The target is a four-helix bundle protein from bacteria; the chain shown may be one domain of a larger protein. The binder is a nanobody, numbered sequentially along its chain. Structures and outcomes alike are computed: the effects described here are what a structure prediction model expects, and real binding may differ.

Target sequence: MGDQLLRSATSIGANIIEAQAASSRKDFRNFLNHALKSANETKFWLGLLRDSGKKTGEEINPLMKEAKELANILASSILTLKGKV
Starting nanobody: EVQLVESGGGLVQAGGSLRLSCAASGFTDRIYMMTWYRQAPGKEREWVAAIYADIATGYADSVKGRFTISRDNSKNTVYLQMNSLKPEDTAVYYCNVKSYDPSGRISSYWGQGTQVTVSS

Predicted starting complex, target first:
Amino acid sequence: MGDQLLRSATSIGANIIEAQAASSRKDFRNFLNHALKSANETKFWLGLLRDSGKKTGEEINPLMKEAKELANILASSILTLKGKV
Amino acid sequence: EVQLVESGGGLVQAGGSLRLSCAASGFTDRIYMMTWYRQAPGKEREWVAAIYADIATGYADSVKGRFTISRDNSKNTVYLQMNSLKPEDTAVYYCNVKSYDPSGRISSYWGQGTQVTVSS
């Protein structure tokens, strides 16, 4: 559970960095979609830790807020690419 | 030393416009995400707009269509153009920058904030 959270959380940043280096628009969008998927996985694992009682809401809620913010940022930009560009 | 300096805040009437700037200096690492946040009195800090991966932008639903984030790569400066301002936009606005070093370590930096006050 801790290892899965660490992998999903670090994958968000890694995919944004890979998108910055992408050589094509298709690869750019793929990396952003992967980052969004990783952000949603992070939200899932944080919720599981809190609901299982292994971590307190005081420990989890700030991290959940950050993961939700990243997911919303990524979703917004993916929608913009589909709708405006 | 890393510095983030926000500017451009002030008092404006509802319906007016302001342009915020965040000048980033002292970065030796690559900047990959710059985000404007805001915090109203008694409320949690919330994201407003982000620019990342050079060209990708995202907006909170409450500001879509009114705010535009942009970046001047030659000056390491990010801007927030705020149009059709509402009293609900009253807050301290903060610039956040995320960078990474060659080892892949991600760091997050905050400015001191600039006040925006929108009167009715």

The starting design sits across the target's helices. From CDR1, Y32 rests on the target's I16 and I17, and M33 on its L70. From CDR2, Y52 reaches L32, I73, L74 and S77, with a hydrogen bond to S77, while A53 and A56 lie against F28. The backbone of Y59 bonds to S76. From CDR3, Y100 covers I17. Framework residues help too: Y37 hydrogen-bonds to E69, and W47 lies against E69, N72 and I73. This is the first parent sequence; each round changes it, and a change is kept only if the prediction improves.

Problem: K to R at position 98, in CDR3. The binder's K98 has no steady contact with the target. Would swapping the parent sequence for this variant improve the predicted hit?

Solution: No, it is predicted to be a lateral change, and the parent stays. R98 does form a salt bridge with the target's E66 and lies against L70. The charges match well, yet the new contacts bring no predicted gain.

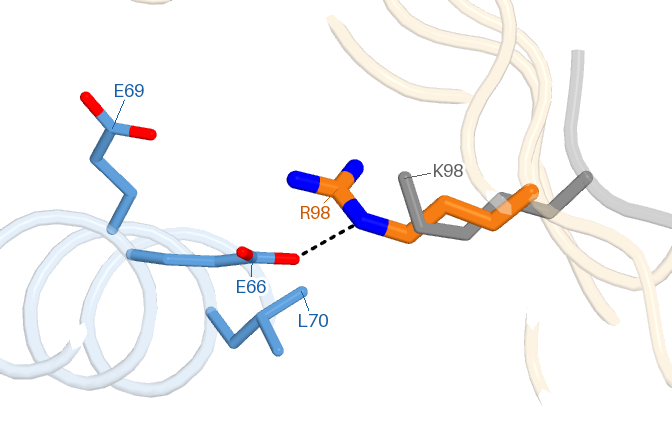
K to R at position 98, old side chain gray and new one orange, with the target's E66, E69 and L70 in blue. Each close-up shows one of several predicted models, with close polar atoms joined by dashes; the text counts only contacts that most of the models share.

Problem: D to S at position 29 (CDR1) and D to S at position 101 (CDR3). Neither aspartate steadily touches the target. Compare this variant with the parent sequence: which is predicted to bind more tightly?

Solution: The parent, by a wide margin, so it stays. The model cannot place the changed residues reliably. With no contacts to lose at either site, the interface does not explain the drop, and the pair cannot be split here.

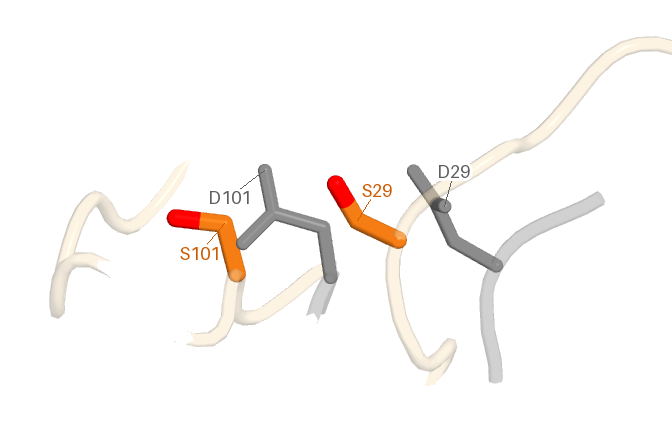
D to S at positions 29 and 101, with no target residue close enough to draw.

Problem: G to D at position 58 (CDR2) and Y to N at position 100 (CDR3). G58 lies lightly by the target's I73, S76 and S77; Y100 covers I17. Does the variant show enhanced predicted affinity over the parent sequence?

Solution: No, it is predicted to be greatly diminished, and the parent stays. The new side chains have no dependable position. One likely factor is that polar N100 suits the greasy I17 poorly, though D58 may share the blame.

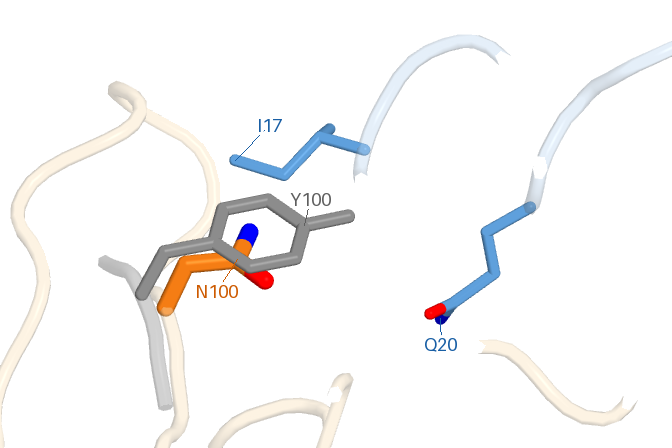
Y to N at position 100, laid onto the parent's pose, near the target's I17 and Q20.

Problem: G to K at position 58 and Y to L at position 59, neighbours in CDR2. G58 skims I73, S76 and S77 of the target, and the backbone of Y59 bonds to S76. State whether the pair is favourable or unfavourable for predicted binding.

Solution: Strongly unfavourable, by prediction; the parent is kept. Neither new residue settles into a trustworthy pose. Lysine is far larger than glycine and may crowd this close stretch, but L59 changed too.

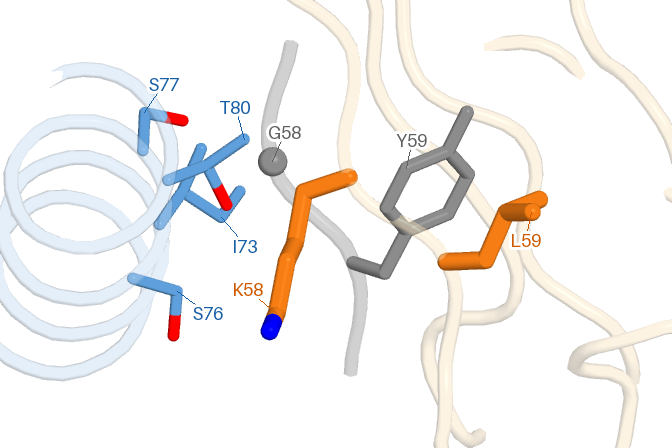
G to K at position 58 and Y to L at position 59, near the target's I73, S76, S77 and T80.

Problem: T to L at position 57 and G to S at position 58. T57 lightly meets the target's S76, S77 and T80, and G58 lies beside I73, S76 and S77. Comment on whether the pair favours or disfavours predicted binding.

Solution: It strongly disfavours predicted binding, and the parent stays. The model is unsure where either residue goes. Both side chains grow, so crowding is a reasonable guess, without saying which matters more.

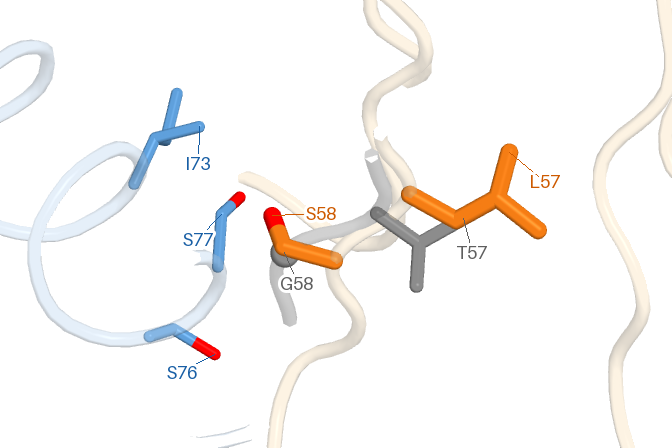
T to L at position 57 and G to S at position 58, near the target's I73, S76 and S77.

Problem: R to S at position 30 and Y to F at position 32, both in CDR1. R30 makes only light contact with the target's Q20; Y32 rests on I16 and I17. Would this variant improve the predicted hit?

Solution: No, a setback is predicted, and the parent carries on. The new residues are not placed with confidence, so the contacts cannot say which change hurts.

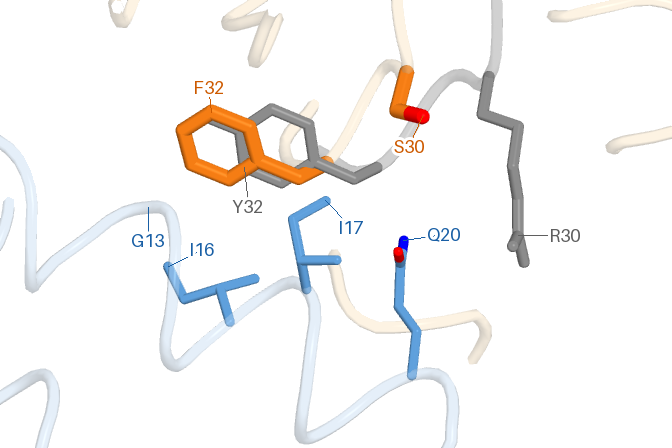
R to S at position 30 and Y to F at position 32, near the target's G13, I16, I17 and Q20.

Problem: Y to F at position 32, now with T to S at position 57. Y32 covers I16 and I17 of the target, and T57 lies lightly by S76, S77 and T80. Which is predicted to bind more tightly, variant or parent sequence?

Solution: The parent does, by a large predicted margin, and it is retained. Again the model offers no reliable view of the new side chains. F32 has now appeared in two losing pairs but never alone, so its own effect remains open.

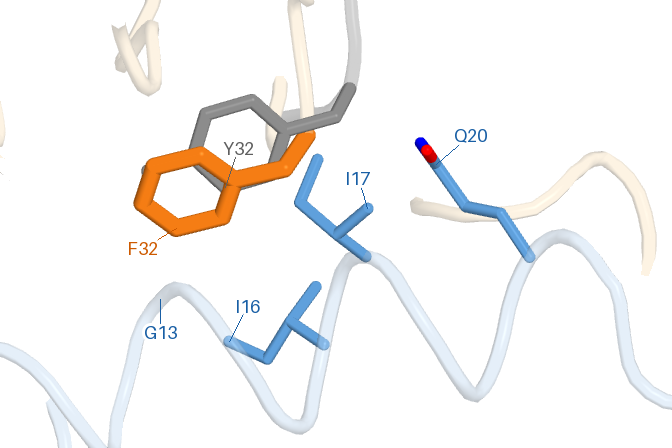
Y to F at position 32, near the target's G13, I16, I17 and Q20.

Problem: T to I at position 57 and Y to H at position 100. T57 lightly touches S76, S77 and T80 on the target; Y100 covers I17. Is predicted affinity enhanced over the parent sequence?

Solution: No, it is much diminished in the prediction, and the parent stands. Neither residue is confidently placed. Histidine is more polar than I17 would favour, which may contribute, but I57 cannot be cleared.

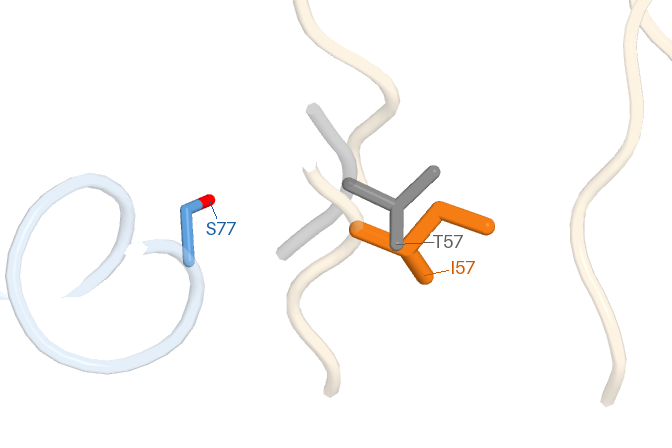
T to I at position 57, near the target's S77.

Problem: G to A at position 58, alone. This glycine lies close to the target's I73, S76 and S77. Is the change favourable or unfavourable for predicted binding?

Solution: Unfavourable, by prediction, so the parent stays. A58 does settle against I73 and S77, and R30, Y32 and Y52 pick up contacts with I17, G13 and I16. More contacts do not mean a better prediction; even one added methyl may be too much here.

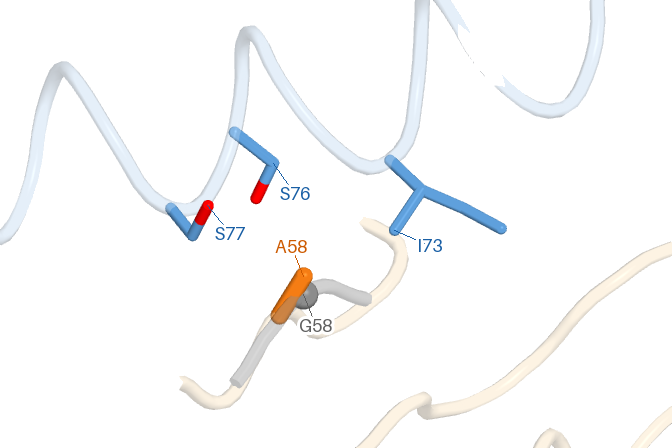
G to A at position 58, near the target's I73, S76 and S77.

Problem: R to V at position 30 and G to E at position 58. R30 lightly meets the target's Q20, and G58 lies by I73, S76 and S77. Does the pair favour or disfavour predicted binding?

Solution: It strongly disfavours it in the prediction, and the parent is unchanged. No firm pose emerges for either residue. A large, charged side chain in place of G58 is a plausible problem, though V30 came along with it.

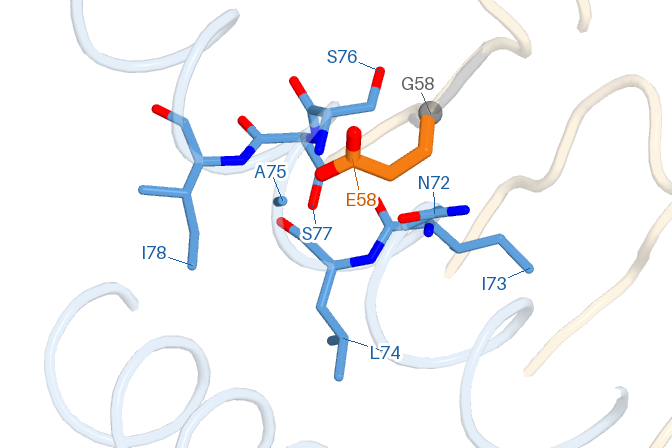
G to E at position 58, laid onto the parent's pose, near the target's N72 to I78 stretch.

Problem: Y to V at position 52, in CDR2. Y52 lies against the target's L32, I73, L74 and S77 and hydrogen-bonds to S77. Would the swap improve the predicted hit?

Solution: Yes, a large improvement is predicted, and this variant becomes the parent sequence. V52 now rests on I16. Elsewhere, the backbone of I31 and the side chain of D54 bond to Q20, and I55 reaches F28. Perhaps the smaller side chain lets the neighbouring loops settle closer.

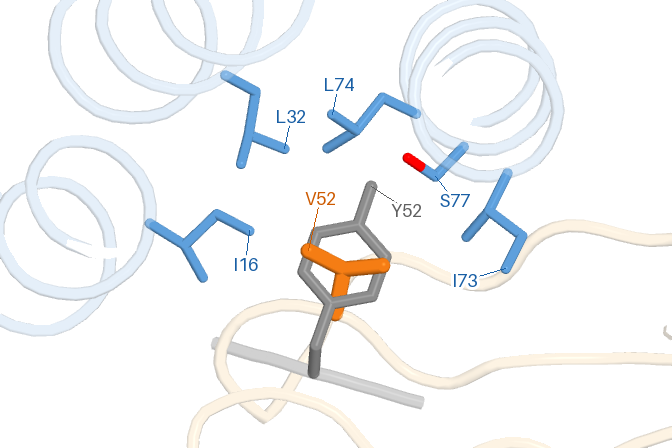
Y to V at position 52, near the target's I16, L32, I73, L74 and S77.

Problem: D to S at position 29, this time alone and on the new parent. D29 has no steady contact with the target. Which of the two is predicted to bind more tightly?

Solution: Neither; they look equivalent in the prediction, and the parent stays. S29 makes no steady contact either, which fits a position away from the interface.

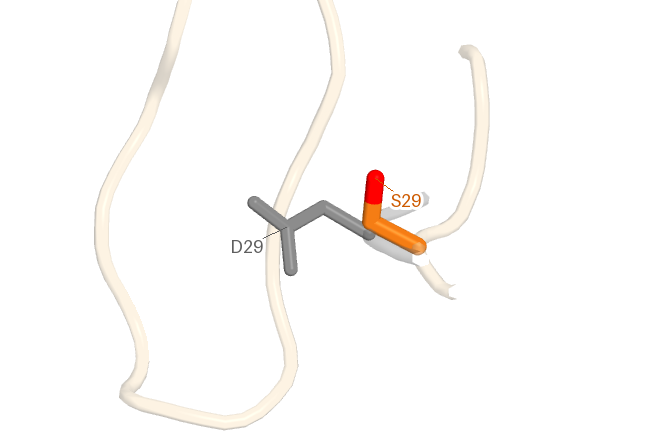
D to S at position 29, with no target residue close enough to draw.

Problem: Y to I at position 32 and K to R at position 98. Y32 rests on the target's G13, I16 and I17, and in this parent K98 forms a salt bridge with E66. Does the pair enhance predicted affinity?

Solution: Yes, it is predicted to be enhanced, and the pair is carried forward. I32 keeps I16 and I17, greasy against greasy, while R98 bridges both E66 and E69 and lies against L70. Y100 gains a hydrogen bond to the backbone of T10 and contacts with G13 and A14; E44 and R45 lose theirs with K65. The credit belongs to the pair.

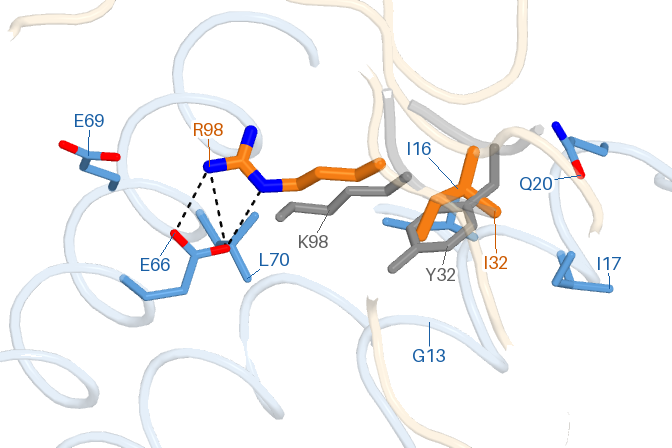
Y to I at position 32 and K to R at position 98, near the target's I16, I17, E66, E69 and L70.

Problem: I to L at position 55 and G to H at position 58. I55 rests on the target's F28, and G58 lies lightly by S76, S77 and T80. Is the pair favourable or unfavourable for predicted binding?

Solution: Strongly unfavourable, as predicted, so the parent stays. L55 keeps F28 and H58 gains a hydrogen bond to S76, but W47 loses N72, V52 loses I16, and the backbone of T57 loses its bond to T80. The bulk of H58 may push the loop out of place.

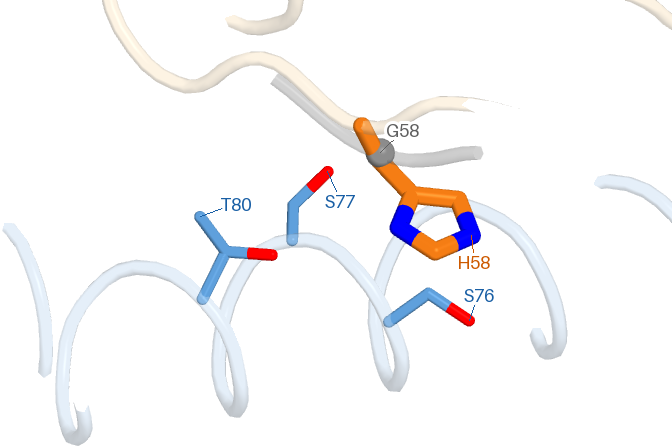
G to H at position 58, near the target's S76, S77 and T80.

Problem: R to E at position 98 and I to V at position 106, both in CDR3. R98 bridges the target's E66 and E69 and touches L70; I106 rests on I12 and G13. Does the pair favour or disfavour predicted binding?

Solution: It strongly disfavours it, by prediction, and the parent is kept. The new residues have no dependable placement. Setting a negative E98 before two glutamates should repel, a likely cause, although V106 is not tested separately.

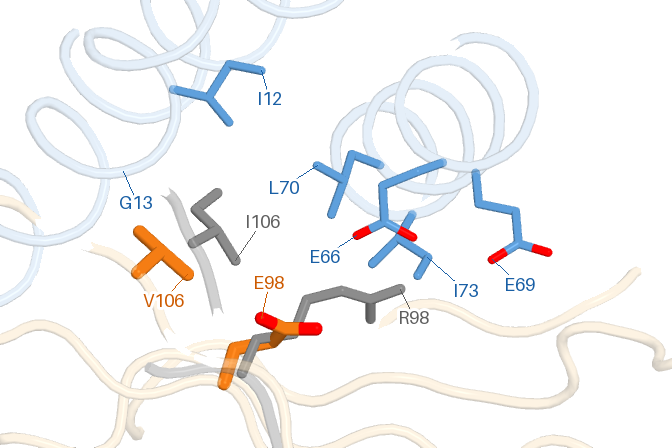
R to E at position 98 and I to V at position 106, laid onto the parent's pose, near the target's I12, G13, E66, E69 and L70.

Problem: T to L at position 57, alone. In this parent the backbone of T57 bonds to the target's T80. Would the swap improve the predicted hit?

Solution: No, a setback is predicted, and the parent remains. L57 touches F28 and S77, but the T80 bond goes, W47 loses N72, and A53 and A56 lose F28. The larger side chain probably displaces its neighbours.

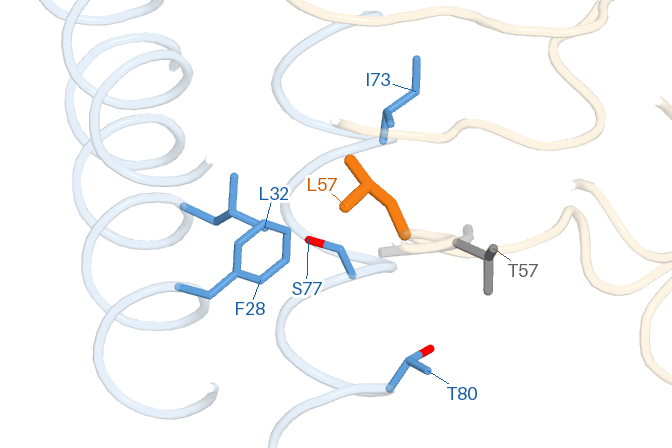
T to L at position 57, near the target's F28, L32, I73, S77 and T80.

Problem: S to E at position 107, in CDR3. S107 has no steady contact with the target. Which is predicted to bind more tightly, variant or parent sequence?

Solution: Neither; the prediction rates them about equal, and the parent stays. E107 finds no steady partner, so little changes at the interface.

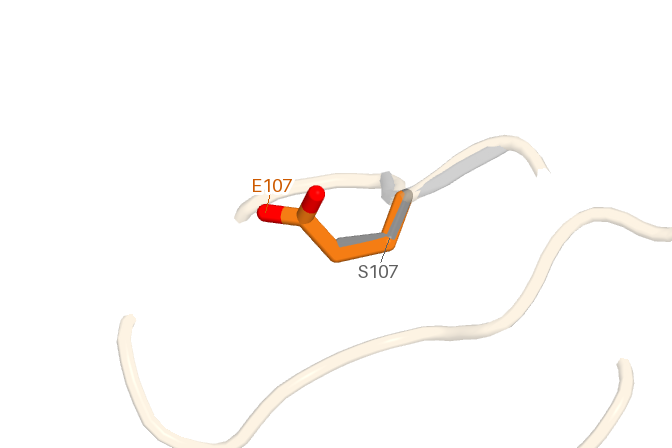
S to E at position 107, with no target residue close enough to draw.

Problem: T to V at position 57 and Y to A at position 100. The backbone of T57 bonds to the target's T80; Y100 bonds to the backbone of T10 and covers G13, A14 and I17. Is predicted affinity enhanced?

Solution: Yes, it is predicted to be enhanced, and the pair is kept. V57, close to threonine in size, holds the T80 bond. A100 keeps only I17, and I32 lets I17 go. Contacts are lost overall, so they do not explain the gain, nor show which change drives it.

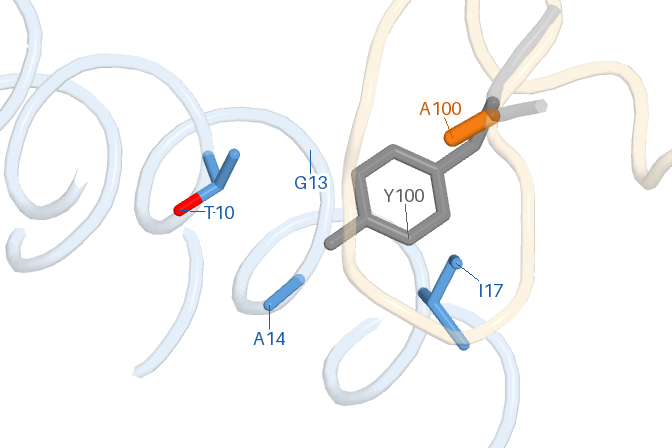
T to V at position 57 and Y to A at position 100, near the target's T10, G13, A14 and I17.

That last variant is the overall best, predicted to be far better than the starting design. It carries I32, V52, V57, R98 and A100.

Final sequence: EVQLVESGGGLVQAGGSLRLSCAASGFTDRIIMMTWYRQAPGKEREWVAAIVADIAVGYADSVKGRFTISRDNSKNTVYLQMNSLKPEDTAVYYCNVRSADPSGRISSYWGQGTQVTVSS

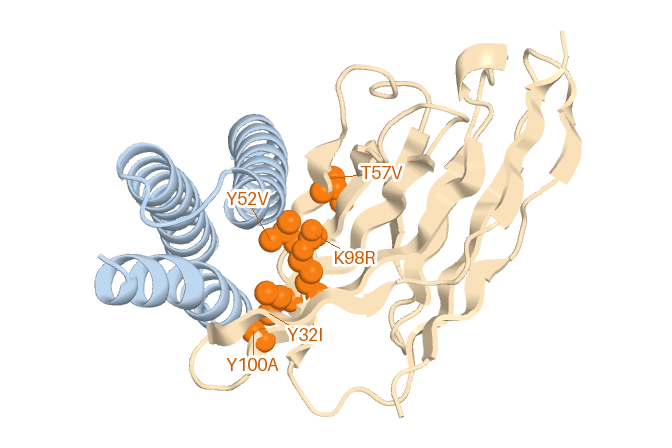
The whole final complex, target pale blue and binder pale orange, with the side chains that differ from the start as orange spheres.

What does this target want from a binder? The predictions favour modest, greasy side chains over its helices: V52 on I16 has the clearest support, as it was tested alone. I32 on I16 did well only alongside R98. Position 98 calls for positive charge facing E66 and E69; arginine alone was neutral in the first parent, and glutamate appeared in a pair that failed badly. Position 58 should stay glycine: alanine alone was worse, and every pair with a larger residue there lost. Position 57 suits threonine or valine, with the backbone bond to T80 kept, while leucine alone was worse. At position 100, alanine came with a gain and polar asparagine and histidine with losses, always in pairs. Positions 29 and 107 seem tolerant when changed alone. Above all, avoid bulk where CDR2 runs close to the target, and do not take added contacts as proof of a better binder.